Engineer: The target is a DUF4936 domain-containing protein from Burkholderiales, with the sequence: MPAMRELFIYYHLQSIHAAAAEALVIGFQAQLRQQYPPLIPRLLRRSDIGVDGRQTWMETYSTDPMREPRGVTAELEAAIAAQAAVLVPLLDGPRHTEVFSACVS

The starting nanobody is: EVQLVESGGGLVQPGGSLTLSCAASGSVSNIIAMAWYRQAPGKKRELVAGIGANGNTAYMDSVKGRFTISRDNAKNSVYLQMNSLRAEDTAVYYCAAWEYRGRDDIRYWGQGTLVTVSS

Modelled complex:
């Protein structure tokens, strides 16, 4: 069976940027869902808050297996990265992208 | 490596306008974002506005509606149009760019250009 690719993207940011960053992520995730209906985006935050208000966030991306059984394709991954580039100046450090595939499907 | 050269700073009266420019050179093919920061005396450097390679923009609330960031991809340049300037906009303005290198982004800074808003 083909392995479904999922993206796990994490980064850090200062609390003073959190409201602006959240608005941007919500906005481009909504646009991506409209352009790529099988896409399932999520925005998560670690429950612990670091020293000096440093937060750790995670975006996850998967697909509806009935509509896109390959998962997040390379084309979709590139589209996600292009939409997210504007976020980079708000971050404390790089935007880390990890690609995983399900071990058992 | 990426080099950034800012220009366009100067003295301007309150309510005036000014356009800052930043030209990127060197290994520019992988620049994914550029931004303007500013640093007033005794304060931390703060983000003003950012722009991604696809043209999406972000602004801090204090400058929304007054400042516009734009990019000329052919020239690898970014611009900041500053309108309705106020005394609190007085700062050294720095251009920043991010180069994508696989798993990490490398940030580069320009030398800064001084903007003084004073009557």

Analyst: All structures and binding effects discussed here are computed predictions rather than laboratory measurements.

Engineer: What does W98Y do in the binder's CDR3?

Analyst: It is predicted to weaken binding relative to the start. Binder W98 rests against target V88 and P89, whereas tyrosine keeps only V88. Nearby contacts rearrange: some packing is gained on target A85, but binder N54 loses its hydrogen bond to the target's A82 backbone. The smaller ring probably covers this nonpolar patch less well. The starting design remains the current lead.

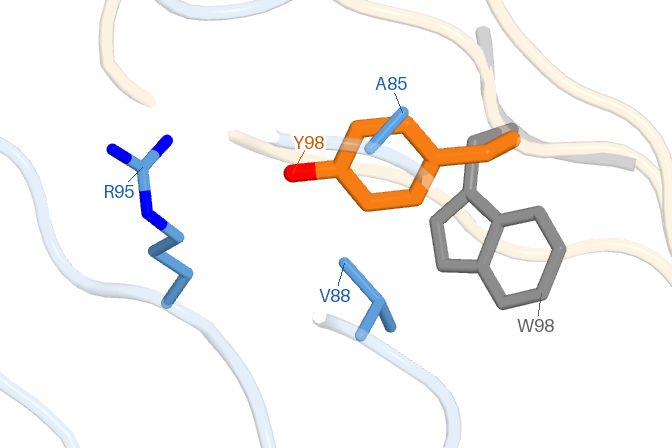
W98Y is shown near target A85, V88 and R95, with the old side chain gray, the new one orange and target residues blue. Each close-up shows one of several predicted models, with close polar atoms joined by dashes; the text counts only contacts that most of the models share.

Engineer: How about I51W+G52I+T57F+D105Q?

Analyst: That gives a large predicted loss. The original binder residues only graze the target, those in CDR2 around target V86 and D105 near target V88, P94 and R95. The variant has no reliably modelled binding position. Added bulk in CDR2 may crowd the target helix, but no single substitution can be blamed.

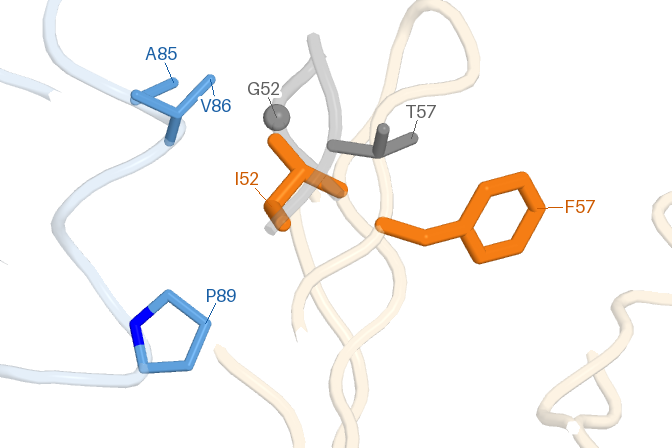
G52I and T57F are shown with target A85, V86 and P89.

Engineer: And A33L+G52S+A58G+D105G?

Analyst: This is expected to be a much weaker binder. In the current lead, binder A33 sits against target P89 and binder A58 against target L24, while G52 and D105 make little contact. Leucine might overfill its space and G58 might give up useful packing, but the complex is too uncertain to tell.

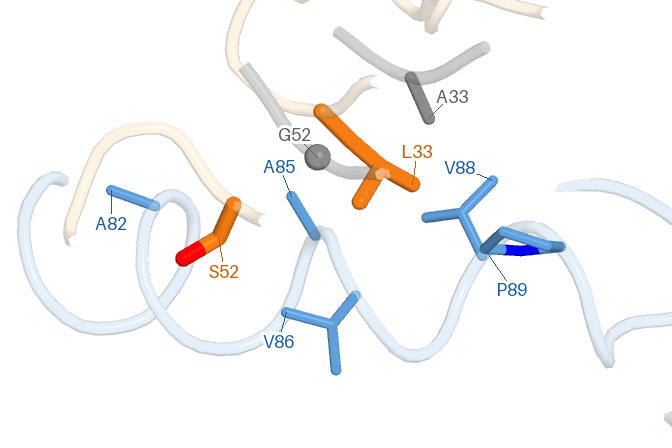
A33L and G52S appear beside target A82, A85, V86, V88 and P89.

Engineer: What happens with A33F alone?

Analyst: It is predicted to impair binding severely. Alanine's methyl group at this CDR1 position already reaches target P89, and with phenylalanine no dependable bound arrangement emerges. I infer that a rigid aromatic ring needs more room than the gap offers.

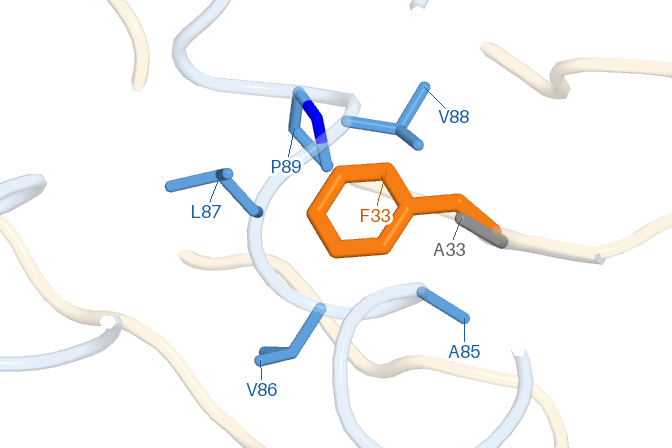
A33F is overlaid on the earlier design's pose, alongside target A85 through P89.

Engineer: Where does G50L+N54L+D104S+D105M land?

Analyst: It brings a large predicted loss. Binder G50 lies by target V86 and P89, binder N54 hydrogen-bonds to the target's A82 backbone, and the CDR3 aspartates only brush the region around target P94. A leucine side chain cannot form hydrogen bonds, but without a trustworthy model of the complex the cause stays open.

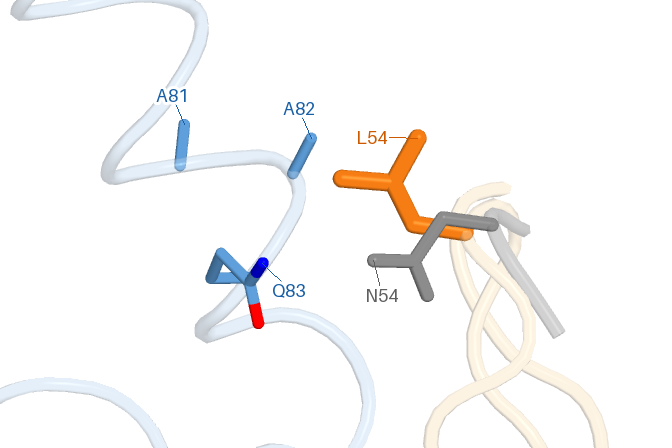
N54L is overlaid on the earlier design's pose, near target A81, A82 and Q83.

Engineer: What about G50L by itself?

Analyst: That too is predicted to weaken binding sharply, so it could suffice to explain the previous result. The nanobody again has no convincing placement. Binder G50 hardly contacts target V86 and P89, but having no side chain may be exactly what lets the target helix come close.

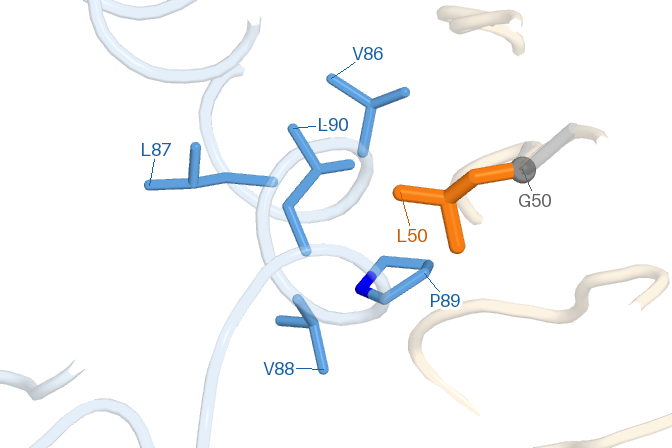
G50L is overlaid on the earlier design's pose, facing target V86 through L90.

Engineer: Next door in CDR2, how does I51M fare?

Analyst: It is a predicted loss. Isoleucine and methionine both just skim target V86, so the direct contact doesn't explain it. Elsewhere the binder gains contacts with target A85 and Q83, but binder A33, N54 and A58 lose theirs with target P89, A82 and L24, respectively. Isoleucine may help hold the loop in place.

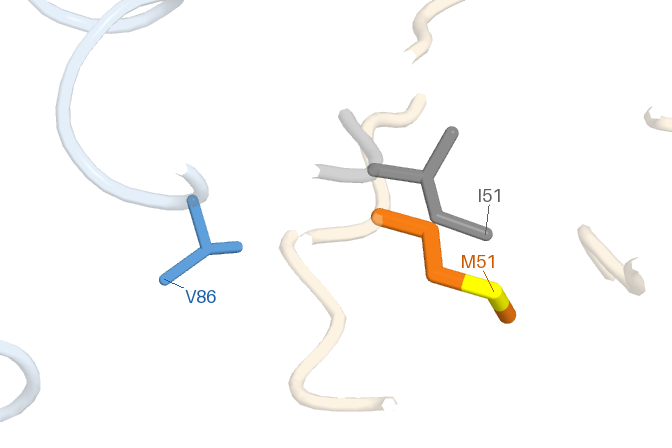
I51M is shown with target V86.

Engineer: What does A33V do?

Analyst: It is predicted to strengthen binding, and this variant becomes the current lead. Where alanine meets only target P89, valine also reaches A85 and V88, and binder N56 adds a hydrogen bond to the target's Q83 backbone. Taken with A33F, this suggests a small hydrophobic hollow that alanine underfills and phenylalanine overfills.

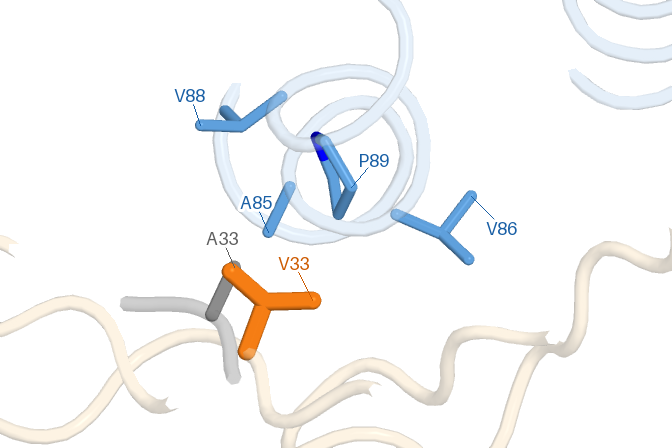
A33V is shown among target A85, V86, V88 and P89.

Engineer: With V33 in place, what about G50R?

Analyst: The variant is expected to be a far weaker binder. Glycine makes only glancing contact with target V86, and the arginine version cannot be placed with confidence. Since both nonpolar leucine and charged arginine do badly here, size is the likely problem.

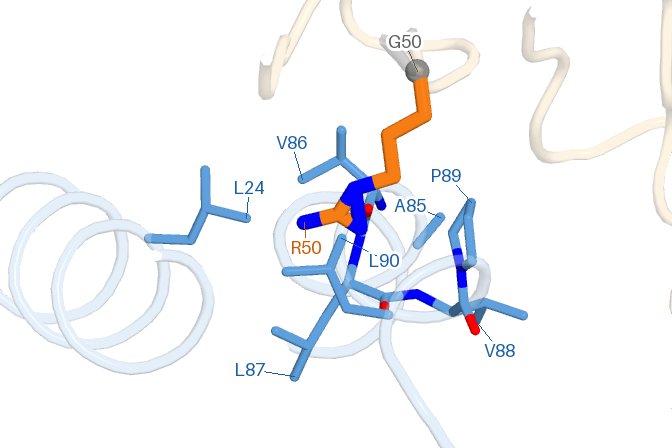
G50R is overlaid on the earlier design's pose, with target L24 and A85 through L90.

Engineer: And I32Y, in CDR1?

Analyst: Predicted binding is essentially unchanged, so it isn't carried forward. Tyrosine lies against target A85, which isoleucine only brushes. Binder R103 also reaches target T97, and binder N56 swaps its bond to the target's Q83 backbone for another with the same residue. Extra contact does not automatically make a better design.

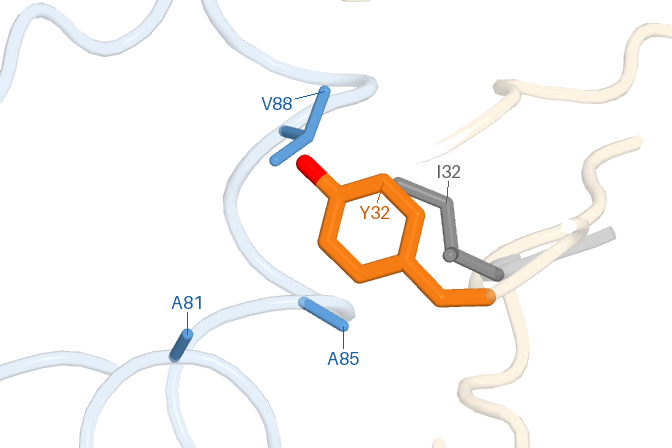
I32Y appears beside target A81, A85 and V88.

Engineer: How does N54Q compare with the current lead?

Analyst: It is predicted to impair binding greatly. Binder N54, in CDR2, hydrogen-bonds to the backbone of target A82, and with glutamine the binding mode becomes uncertain. The amide is retained but sits one methylene farther out. A helix backbone has little freedom to adjust, so this bond probably depends on asparagine's reach.

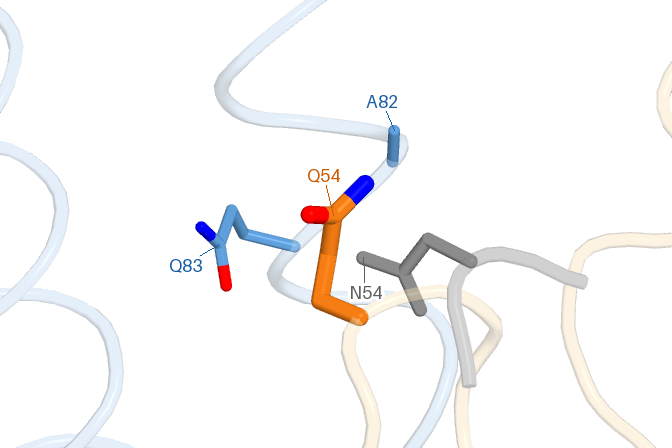
N54Q is shown with target A82 and Q83.

Engineer: What about D105L, in CDR3?

Analyst: That is a predicted gain, and it joins V33 in the current lead. Aspartate has no consistent partner on the target, while leucine settles against target V88, G93 and P94. This largely nonpolar surface offers a carboxylate little in return for shedding its water, so a hydrophobic side chain plausibly suits it better.

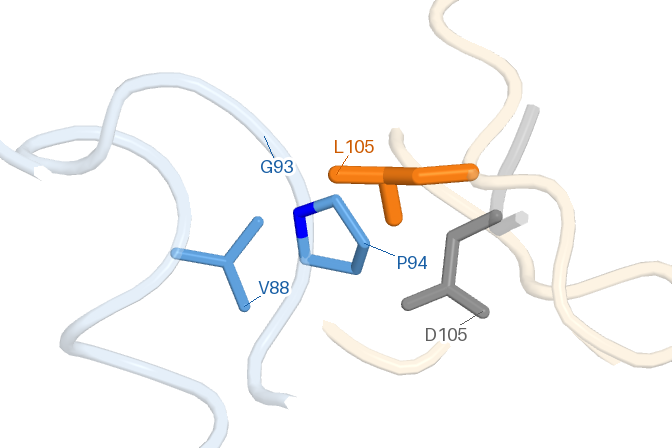
D105L is shown with target V88, G93 and P94.

Engineer: What does G52A do on that background?

Analyst: It is predicted to improve binding and is carried forward too. Glycine at this CDR2 position scarcely reaches target V86, whereas alanine's methyl group contacts both A85 and V86. It likely fills a small gap against the helix, and may also make the loop less flexible.

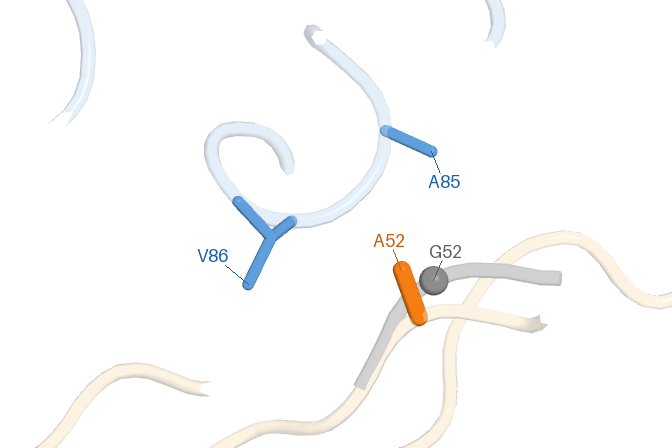
G52A appears next to target A85 and V86.

Engineer: Further along CDR2, how about N56I?

Analyst: It is expected to be a weaker binder, so N56 stays. Asparagine hydrogen-bonds to target Q83 while leaning on target V86. Isoleucine touches both but cannot make the bond, which suggests that packing alone doesn't replace a polar partner for Q83.

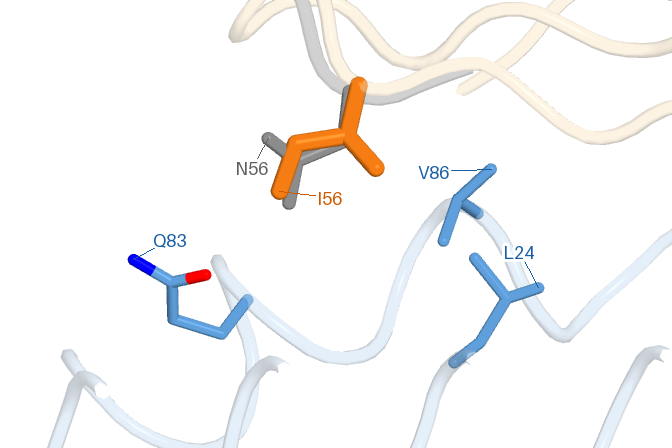
N56I is shown with target L24, Q83 and V86.

Engineer: What comes of I32V+T57V+A58L+L105F?

Analyst: Together they are predicted to strengthen binding, and all enter the current lead. Binder L105 by now packs only against target V88, while F105 spreads across A81, A85, V88 and R95. Binder L58 keeps alanine's contact with target L24 and adds L90. Binder V32 still meets target A85, and V57 remains peripheral.

Elsewhere, binder Y37 and Y100 gain packing on target P89 and A81, respectively. On the other hand, binder V33 loses target V88, binder A52 loses target A85, the N56 bond to target Q83 disappears, and binder R103 approaches the like-charged target R5. Broader hydrophobic coverage probably outweighs those costs, though no substitution can be credited alone.

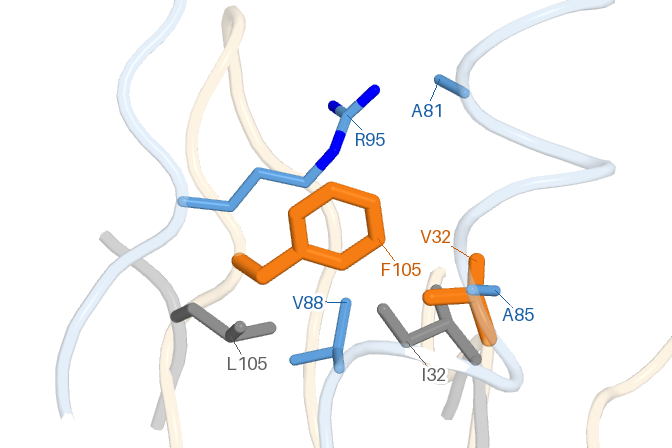
L105F and I32V are shown with target A81, A85, V88 and R95.

Engineer: How does W98L affect that design?

Analyst: It gives a predicted loss and is left out. Leucine touches target V88 and P89 just as tryptophan does, so the contact partners don't account for the difference. Since tyrosine also falls short, the broad, flat indole ring may simply fit this patch more closely.

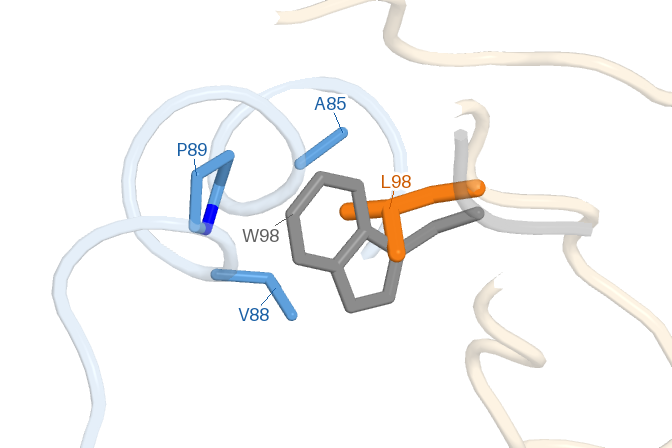
W98L appears beside target A85, V88 and P89.

Engineer: And A52I?

Analyst: That is predicted to weaken binding, so alanine remains. Isoleucine adds target A85 to the existing V86 contact, but binder V32 comes off A85 and binder N56 comes off V86. The branched side chain seems to gain its contact at its neighbours' expense, in a space better sized for a methyl group.

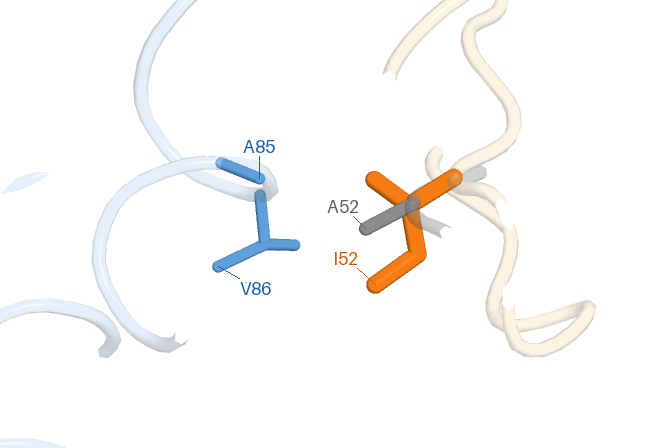
A52I is shown with target A85 and V86.

Engineer: What about A52Y+W98V+Y100L+R103Y?

Analyst: It is a large predicted loss. Binder Y52 adds a hydrogen bond to the target's V86 backbone and reaches P89, but binder V98 loses P89 and L100 gives up target A81. Binder R103 has a salt bridge to target E77 and also lies against T97 and V99, whereas Y103 only packs with target E77 and A78.

The nanobody also shifts, its R107 bonding to the target backbone at V88 and L91 while its A35 and N56 lose packing. Crowding at position 52 and lost CDR3 contacts could both contribute, but their effects cannot be separated.

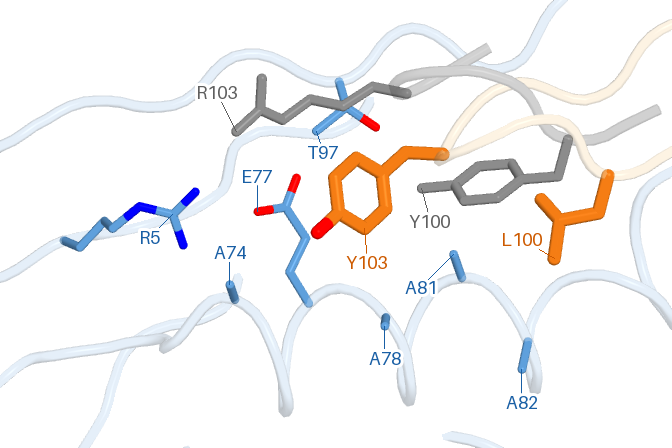
R103Y and Y100L are shown with target residues including R5, E77, A78, A81 and T97.

Engineer: Which design is best overall?

Analyst: The one carrying I32V+A33V+G52A+T57V+A58L+D105F relative to the start. It is expected to be a much stronger binder than the starting nanobody, and its interface is modelled with confidence. Its sequence is: EVQLVESGGGLVQPGGSLTLSCAASGSVSNIVVMAWYRQAPGKKRELVAGIAANGNVLYMDSVKGRFTISRDNAKNSVYLQMNSLRAEDTAVYYCAAWEYRGRDFIRYWGQGTLVTVSS

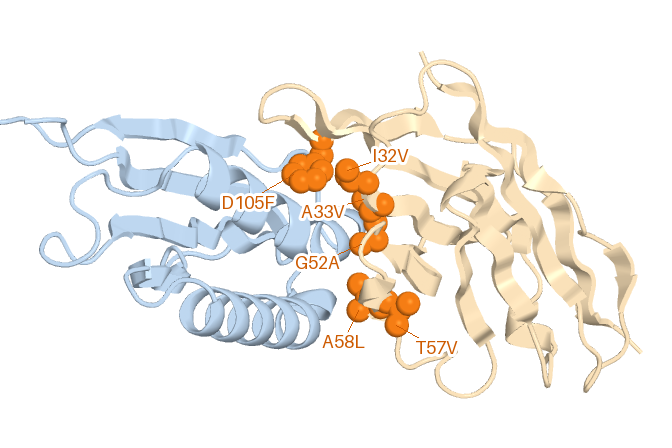
The whole final complex is shown with the target pale blue, the binder pale orange and side chains that differ from the start as orange spheres.

Engineer: So what does this target want from a binder?

Analyst: The predictions favor closely fitted hydrophobic coverage of the target's helical surface at A81, A85, V86, V88, P89 and L90. On the binder, that means tryptophan at 98, a sizeable nonpolar residue at 105, valine at 33 and alanine at 52. Binder A35, Y37 and L47 surround target P89, with Y37 bonding to its backbone, while binder L58 and M60 cover target L90 and binder R103 pairs with target E77, though no variant isolates these positions.

They also favor keeping binder I51 and the asparagines at 54 and 56, near the target's A82 backbone and Q83. The substitutions to avoid are those that put bulk in place of binder G50, an aromatic ring at 33 or a large side chain at 52, as well as those that lengthen N54 or shrink W98.